The target is a Roadblock/LAMTOR2 domain-containing protein from Actinomycetota.

Target sequence: MRTFTPEPTQTLPTPGTRPVDSSELTREESLTDTLSDLLGSSADIEAAMLVSLDGLAMASALPETMQEDKVAAMSAAILGLGERASAELGRGELKQVFVEGKNGYVFLMSTGGKAVLTALAQRGVKIGLVFYDMKLAARKIADIL

Starting minibinder sequence: NHYKSPEDYIREMAKEVVRGLIRTNKRKLKAVQARNGSPADKAMIRALKRAIKANQDILAALQ

A model of the two together, with the target as the first chain:
């Protein structure tokens, strides 16, 4: 089915988790490359995923210890709650969500209103730099989608 | 509204979001199951079932 070079070696995508055709294979490779570039831009970013608004993984770069379907479901739910809260509180279109846990951070950002870009990062990371890199990645992703 | 505390309000909003995701996943699942069962369709069915399960677990935790 794939007519191009193999996927990057980070968390290998499962070919059967997303519907694909020849043009979507090129798109999927571009999305995965963009996530790999995001991970490579900062040693502090541990994982990244692009998730459809209905909670399905579109591309991922996750360590093998993370369950793709759970990260995808949580990403869509958190973004959806953020969107609803922003609208109900009169704050407008959601830009991003930041979750600070004891052991690290979760960053979520909408990509052109079509998907969620999620990144997990270590504590101590410069939060503004992660959002900046994610904004660049989100713009590339919006052009691909 | 009917909520007694800010925590109750947030929990109900979260439930509504998750229920919406489950409804969307179920509609897509039914539509894909009605197709000819290509390898891509079968993969989508598995992905949708996993997404529904993950969201049902989230919903249960919000009860």
């Amino acid at each position: 089915m794939r007519t191009f070079t193999p996927e990057p070696t980070q968390t290998l995508p499962t070919p059967g988790t997303r519907p694909v055709d020849s043009s979507e294979l090129t798109r999927e490779e571009s999305l995965t490359d963009t996530l790999s570039d995001l991970l490579g831009s900062s040693a502090d970013i541990e994982a990244a995923m692009l998730v459809s608004l209905d909670g399905l993984a579109m591309a991922s770069a996750l360590p093998e210890t993370m369950q793709e379907d759970k990260v995808a479901a949580m990403s869509a739910a958190i973004l959806g709650l953020g969107e609803r809260a922003s609208a109900e509180l009169g704050r407008g279109e959601l830009k991003q969500v930041f979750v600070e846990g004891k052991n690290g951070y979760v960053f979520l950002m909408s990509t052109g209103g079509k998907a969620v870009l999620t990144a997990l990062a270590q504590r101590g990371v410069k939060i503004g730099l992660v959002f900046y890199d994610m904004k660049l990645a989100a713009r590339k992703i919006a052009d691909i989608l | 509204n009917h909520y007694k505390s800010p925590e109750d309000y947030i929990r109900e909003m979260a439930k509504e979001v998750v229920r919406g995701l489950i409804r969307t996943n179920k509609r897509k699942l039914k539509a894909v199951q009605a197709r000819n069962g290509s390898p891509a369709d079968k993969a989508m069915i598995r992905a949708l079932k996993r997404a529904i399960k993950a969201n049902q677990d989230i919903l249960a935790a919000l009860q």

Every complex described here is a computed model, and every binding outcome is a prediction drawn from such models rather than a measurement.

What does A40I do to the binder's second helix? The starting design, our first incumbent, has no reliable placement on the target, so A40 has no contacts to assign. Predicted binding is unchanged, and the placement stays uncertain.

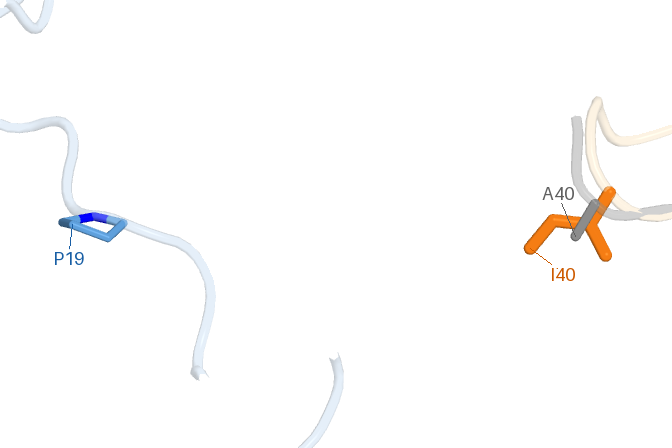
A40I is shown near target P19, with the old side chain gray, the new one orange and the target blue. These views use one predicted model apiece and draw its polar contacts as dashes; the text counts only contacts that most of the models share.

How do two aromatic rings on that helix, R50Y/N55F, compare with the polar residues they replace? The variant underperforms in silico. It has no dependable pose either, and the effects of the two swaps cannot be separated here.

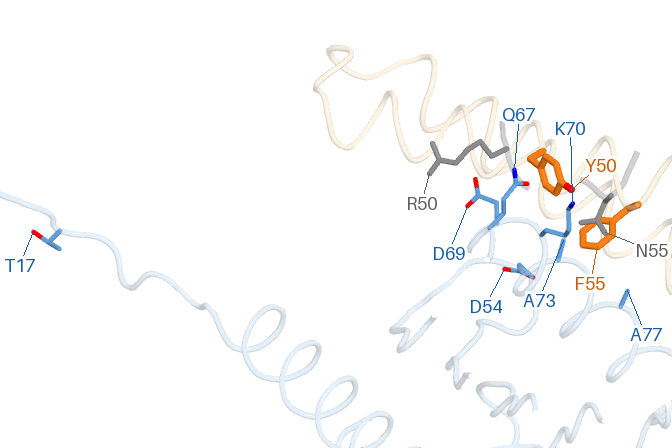
R50Y/N55F is shown with target residues including D54, D69, K70 and A73.

What about R46W/I58L, which trades a charge for a large ring and reshapes a hydrophobic side chain? The score is about level with the incumbent's, and no defined interface emerges.

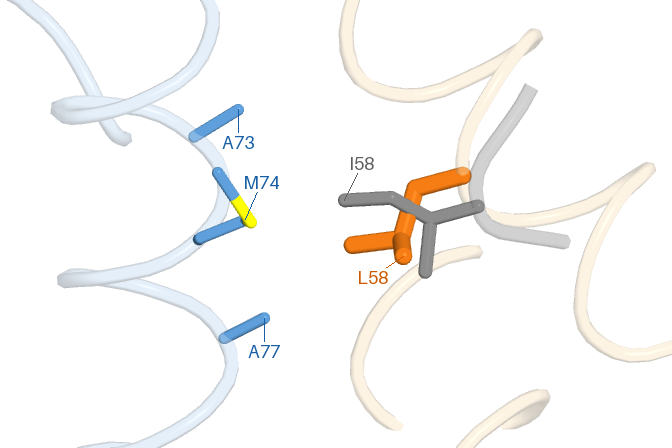
I58L is shown with target A73, M74 and A77.

Does it matter if each helix takes a swap, as in N25M/A43G? This pair is predicted to impair binding. Losing a polar amide or loosening a helix with glycine could be responsible, but there are no trustworthy contacts to check.

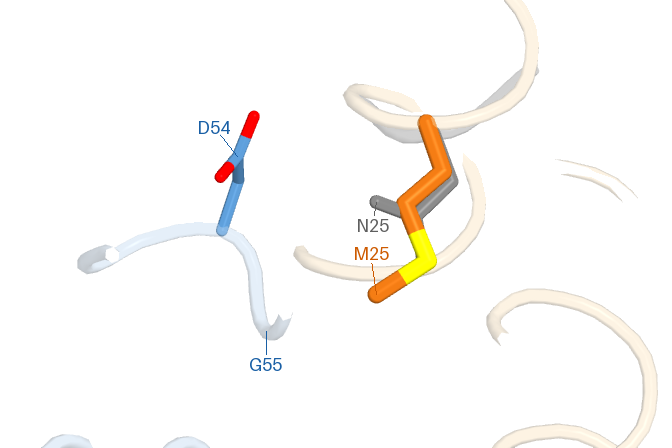
N25M is shown with target D54 and G55.

What comes of adding one carbon to the first helix with V17I? Predicted binding holds steady, and the binder still lacks a settled position.

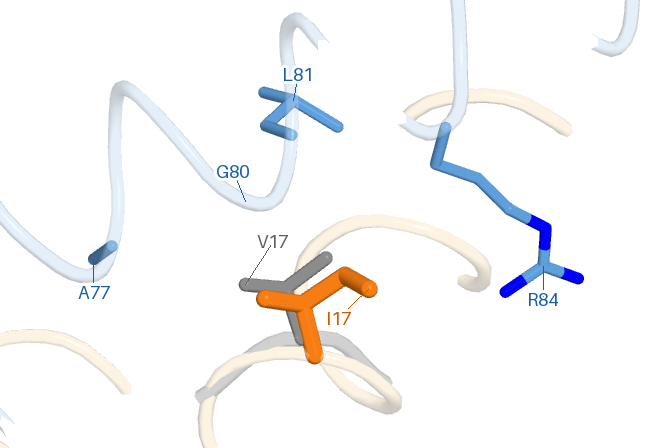
V17I is shown with target A77, G80, L81 and R84.

And if the starting design receives N55F alone? Predicted binding is greatly improved, and this variant becomes the incumbent. The binder now has a defined pose, with F55 against target D54, G55, A73 and A76. The small glycine and alanines probably leave room for a ring to lie close and bury surface. The comparison also implicates R50Y in the earlier pair's poor showing.

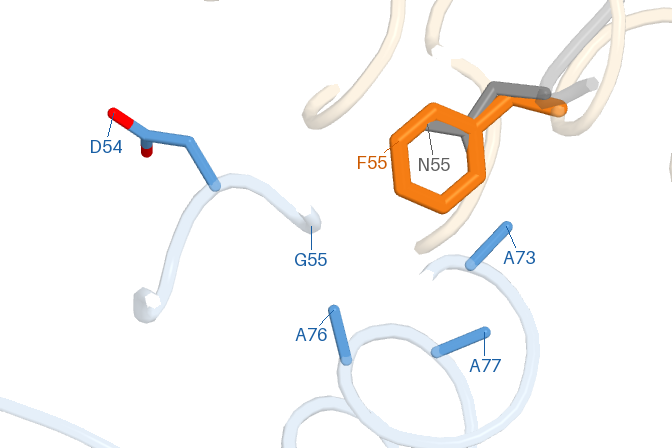
N55F is shown with target D54, G55, A73, A76 and A77.

How does V17P/L48V fare, given that binder V17 rests on target G80 and L81, and binder L48 on target L56? It is inferior by the score. P17 meets target G80 and R84, V48 keeps L56, and binder A14 gains target L81, but the salt bridge from binder E16 to R84 disappears. Proline may distort the first helix, though the shorter valine could also contribute.

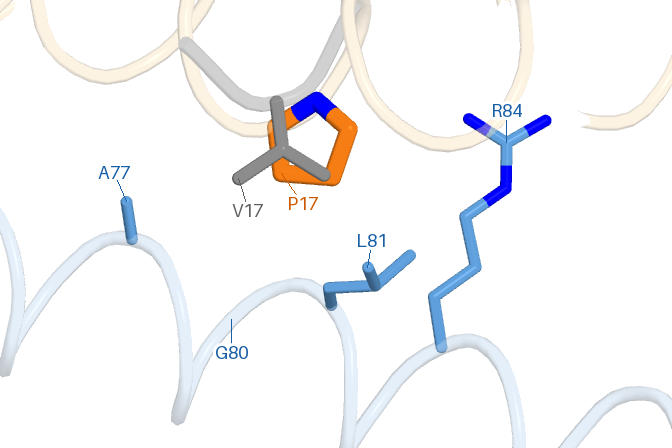
V17P is shown with target A77, G80, L81 and R84.

Binder A40 makes no lasting contact with the target, so what follows from A40G? Predicted binding is essentially unchanged. Glycine makes none either, and the methyl group appears dispensable.

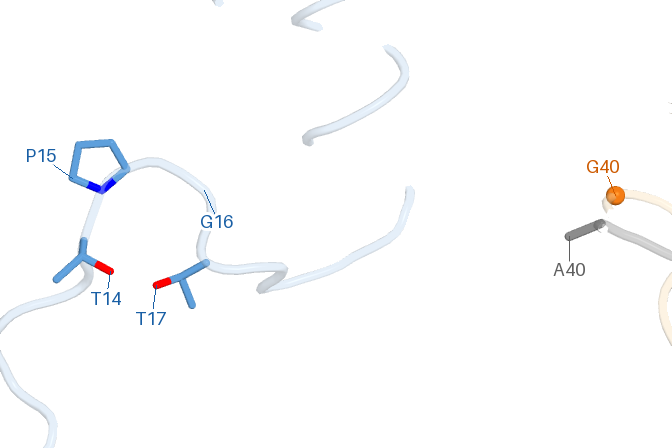
A40G is shown with target T14, P15, G16 and T17.

What happens with P39H next door, where the proline also lacks a steady partner? The variant performs like the incumbent in silico. Histidine finds no partner either, which probably explains the tie.

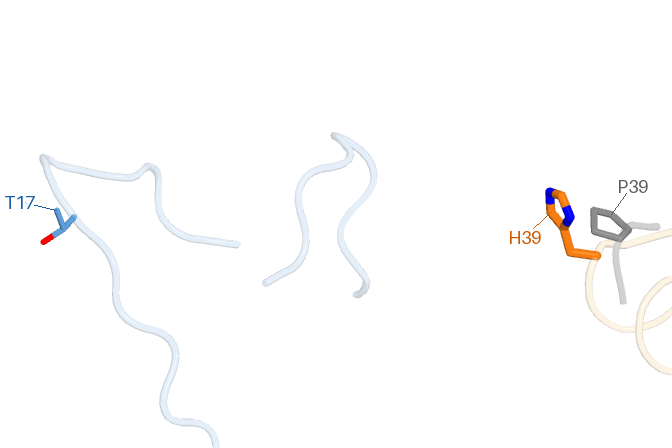
P39H is shown with target T17.

Binder A47 grazes target L56 while binder L48 sits against it, so what does A47K/L48I do? The pair is predicted to boost binding, and both swaps join N55F in the incumbent. K47 lies along target L56 and A57 and hydrogen-bonds to the A57 backbone, while I48 stays on L56. Lysine plausibly suits this loop because its long stem covers hydrophobic surface and its tip reaches a backbone oxygen, although neither swap is tested alone.

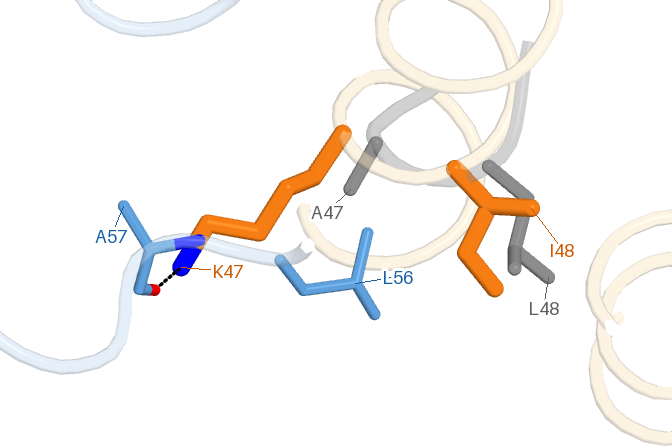
A47K/L48I is shown with target L56 and A57.

In this incumbent, binder P39 touches target T17, so how does P39A compare? Predicted binding stays about the same. Alanine gives up the contact, which suggests it is worth little.

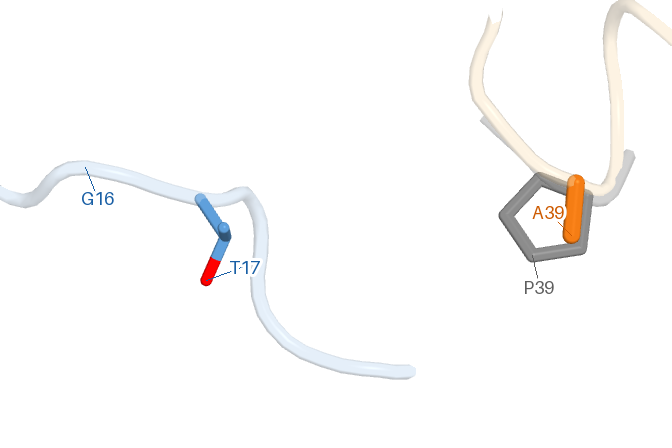
P39A is shown with target G16 and T17.

What is the effect of P6F, early in the first helix, where proline has no consistent target contact? The variant outperforms the incumbent in silico and takes its place. F6 has no consistent contact either, so the interface does not explain the gain. An effect on the binder's own fold is one possibility.

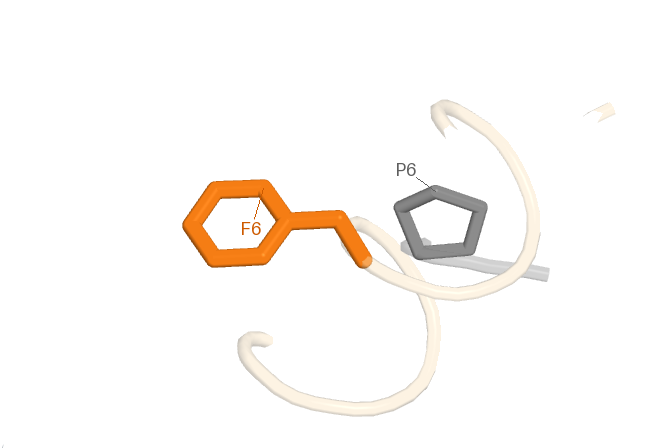
P6F is shown with no target residue near enough to draw.

Binder A14 rests on target L81, so what does adding a hydroxyl through A14S do? The score hardly moves, and the incumbent stays. Serine only brushes L81, binder K47 gains packing against target A57, and binder R50 loses its salt bridge to target D69. These shifts may offset one another, or each may be minor.

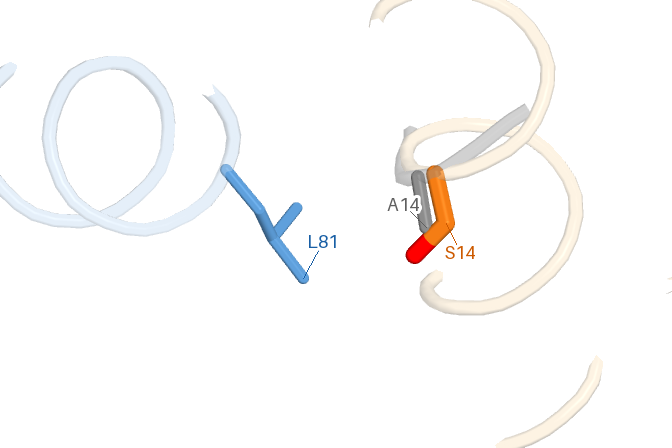
A14S is shown with target L81.

How about Q33E/I58L, where binder Q33 has no regular partner and binder I58 lies against target A73 and M74? Predicted binding is neither clearly improved nor reduced. E33 remains unengaged and L58 only skims target A77, so the exact fit at position 58 seems negotiable.

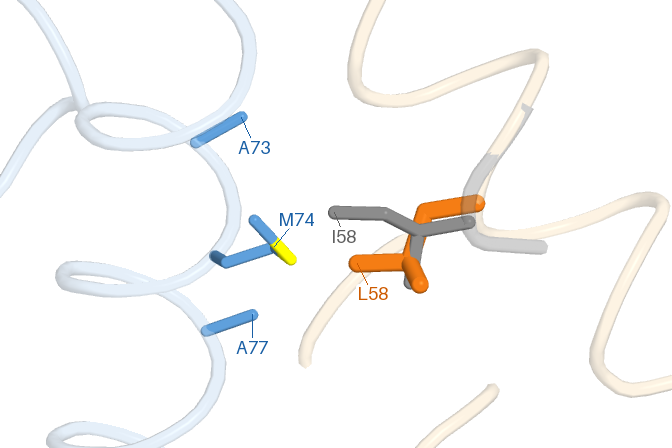
I58L is shown with target A73, M74 and A77.

Binder N25 hydrogen-bonds to the backbone of target D54, so what happens when N25K puts a positive charge beside that acid? Predicted binding is sharply reduced. K25 forms a salt bridge with D54 and touches target L56, but the backbone bond is gone, and binder F55 loses target D54 and G55. The short amide probably holds this loop in register with the ring, a job that the new charge pair does not take over.

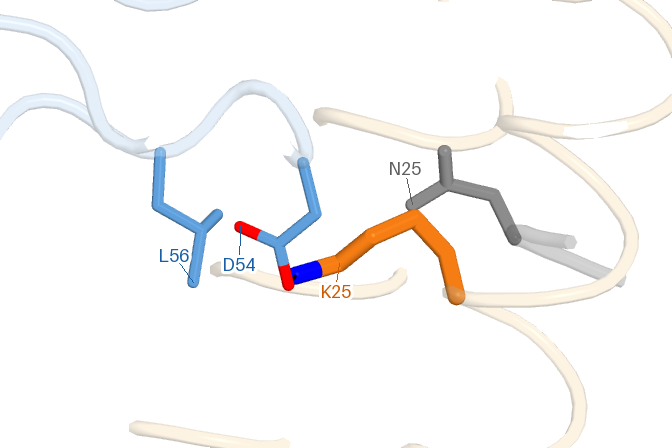
N25K is shown with target D54 and L56.

Does the picture change with T24N/N25K, which also replaces the binder threonine lying against target D54? This variant, too, is far inferior to the incumbent by the score. K25 makes the same contacts as before, N24 makes no stable ones, and binder L21 loses target A76. Since N25K alone is enough for a large drop, it is the likely main cause.

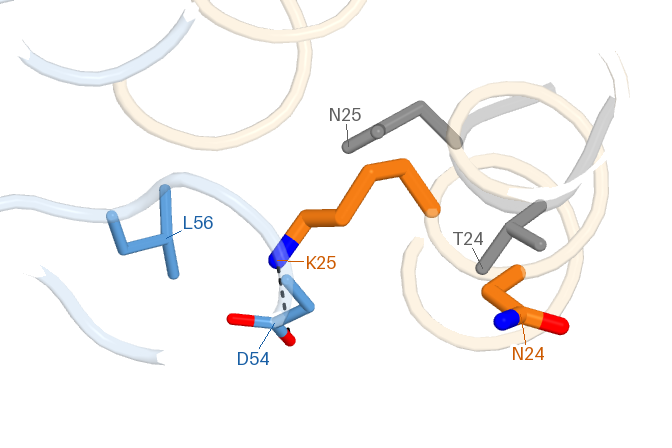
T24N/N25K is shown with target D54 and L56.

What does A51T do where the binder's alanine lightly touches target G55 and L56? It roughly matches the incumbent in silico. T51 presses on L56, while binder L21 and F55 both lose target A76, so the added bulk may simply trade one patch of contact for another.

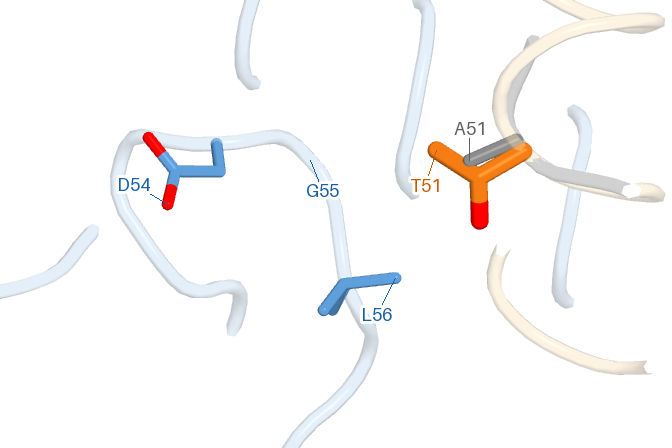
A51T is shown with target D54, G55 and L56.

What of R35L, in the loop between the binder's helices, where arginine has no steady hold on the target? Predicted binding is unchanged. Binder K47 picks up packing against target A57, but the leucine engages nothing, consistent with a position outside the interface.

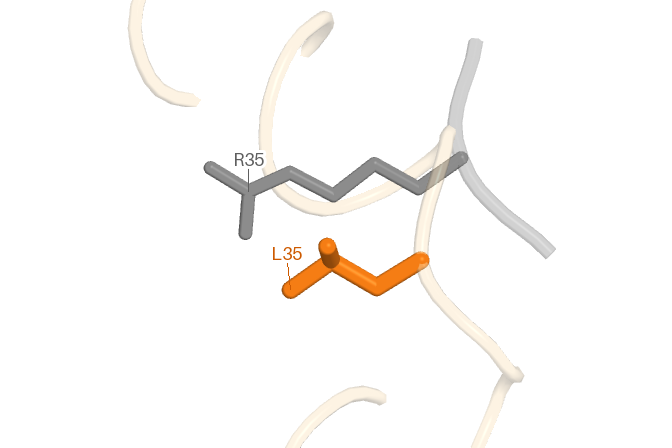
R35L is shown with no target residue close enough to include.

How does I10E/I58M fare, when binder I10 just reaches target L81 and binder I58 covers target A73 and M74? It is predicted to diminish binding severely. M58 keeps both partners, E10 has no persistent contact, and binder F55 loses target A76, a loss that is tolerated with A51T. A charge at a hydrophobic position may unsettle the binder's fold or its approach to L81, but the pairing leaves the blame unassigned.

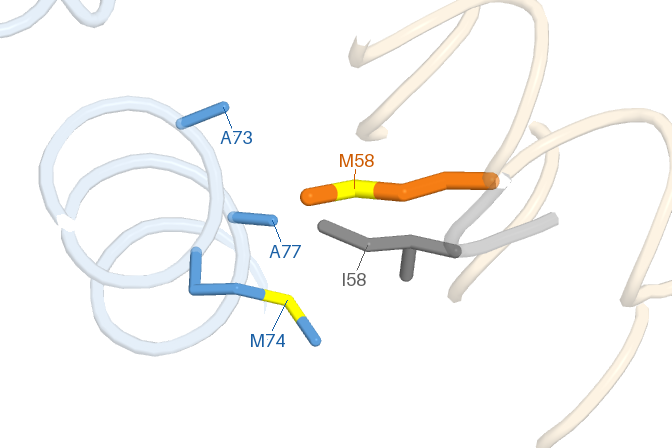
I58M is shown with target A73, M74 and A77.

The best design overall carries P6F/A47K/L48I/N55F. It is far superior to the start by the score, and its interface is modelled with confidence.

Final sequence: NHYKSFEDYIREMAKEVVRGLIRTNKRKLKAVQARNGSPADKAMIRKIKRAIKAFQDILAALQ

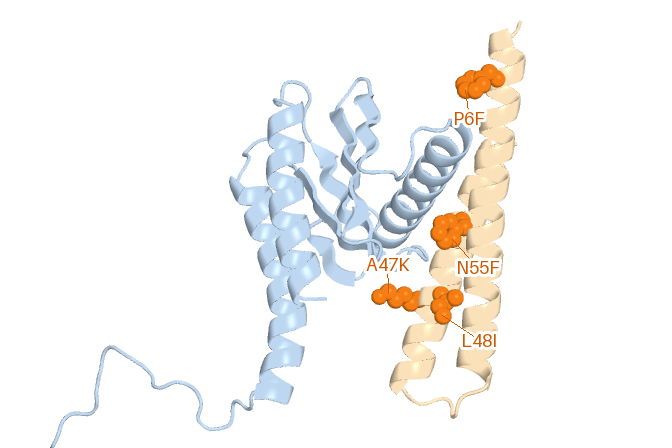
The whole final complex is shown with the target pale blue, the binder pale orange and the side chains that differ from the start as orange spheres.

For this target, the predictions favor a binder that engages both the loop from D54 to A57 and the neighboring helical surface. The clearest preferences are phenylalanine at binder position 55, lying over the target's small G55, A73 and A76, and asparagine at binder position 25, bonded to the backbone of target D54. Binder T24 and K28 also meet D54, the lysine through a salt bridge. Binder K47 and I48, favored as a pair, cover target L56, with K47 reaching the backbone of target A57.

Along the target's helical surface, the modelled interface uses hydrophobic side chains: binder M13, A14, V17, L21 and I58 cover the stretch from target A73 to A85. Polar links flank them, from binder Y9, E16 and R50 to target E88, R84 and D69 respectively, though their individual worth is not established. Phenylalanine is also favored at binder position 6, despite having no steady target contact.

The predictions argue against lysine at binder position 25, even with its salt bridge, and against tyrosine at 50 alongside F55. Proline at 17 and glutamate at 10 are also suspect, although each appears only together with another swap.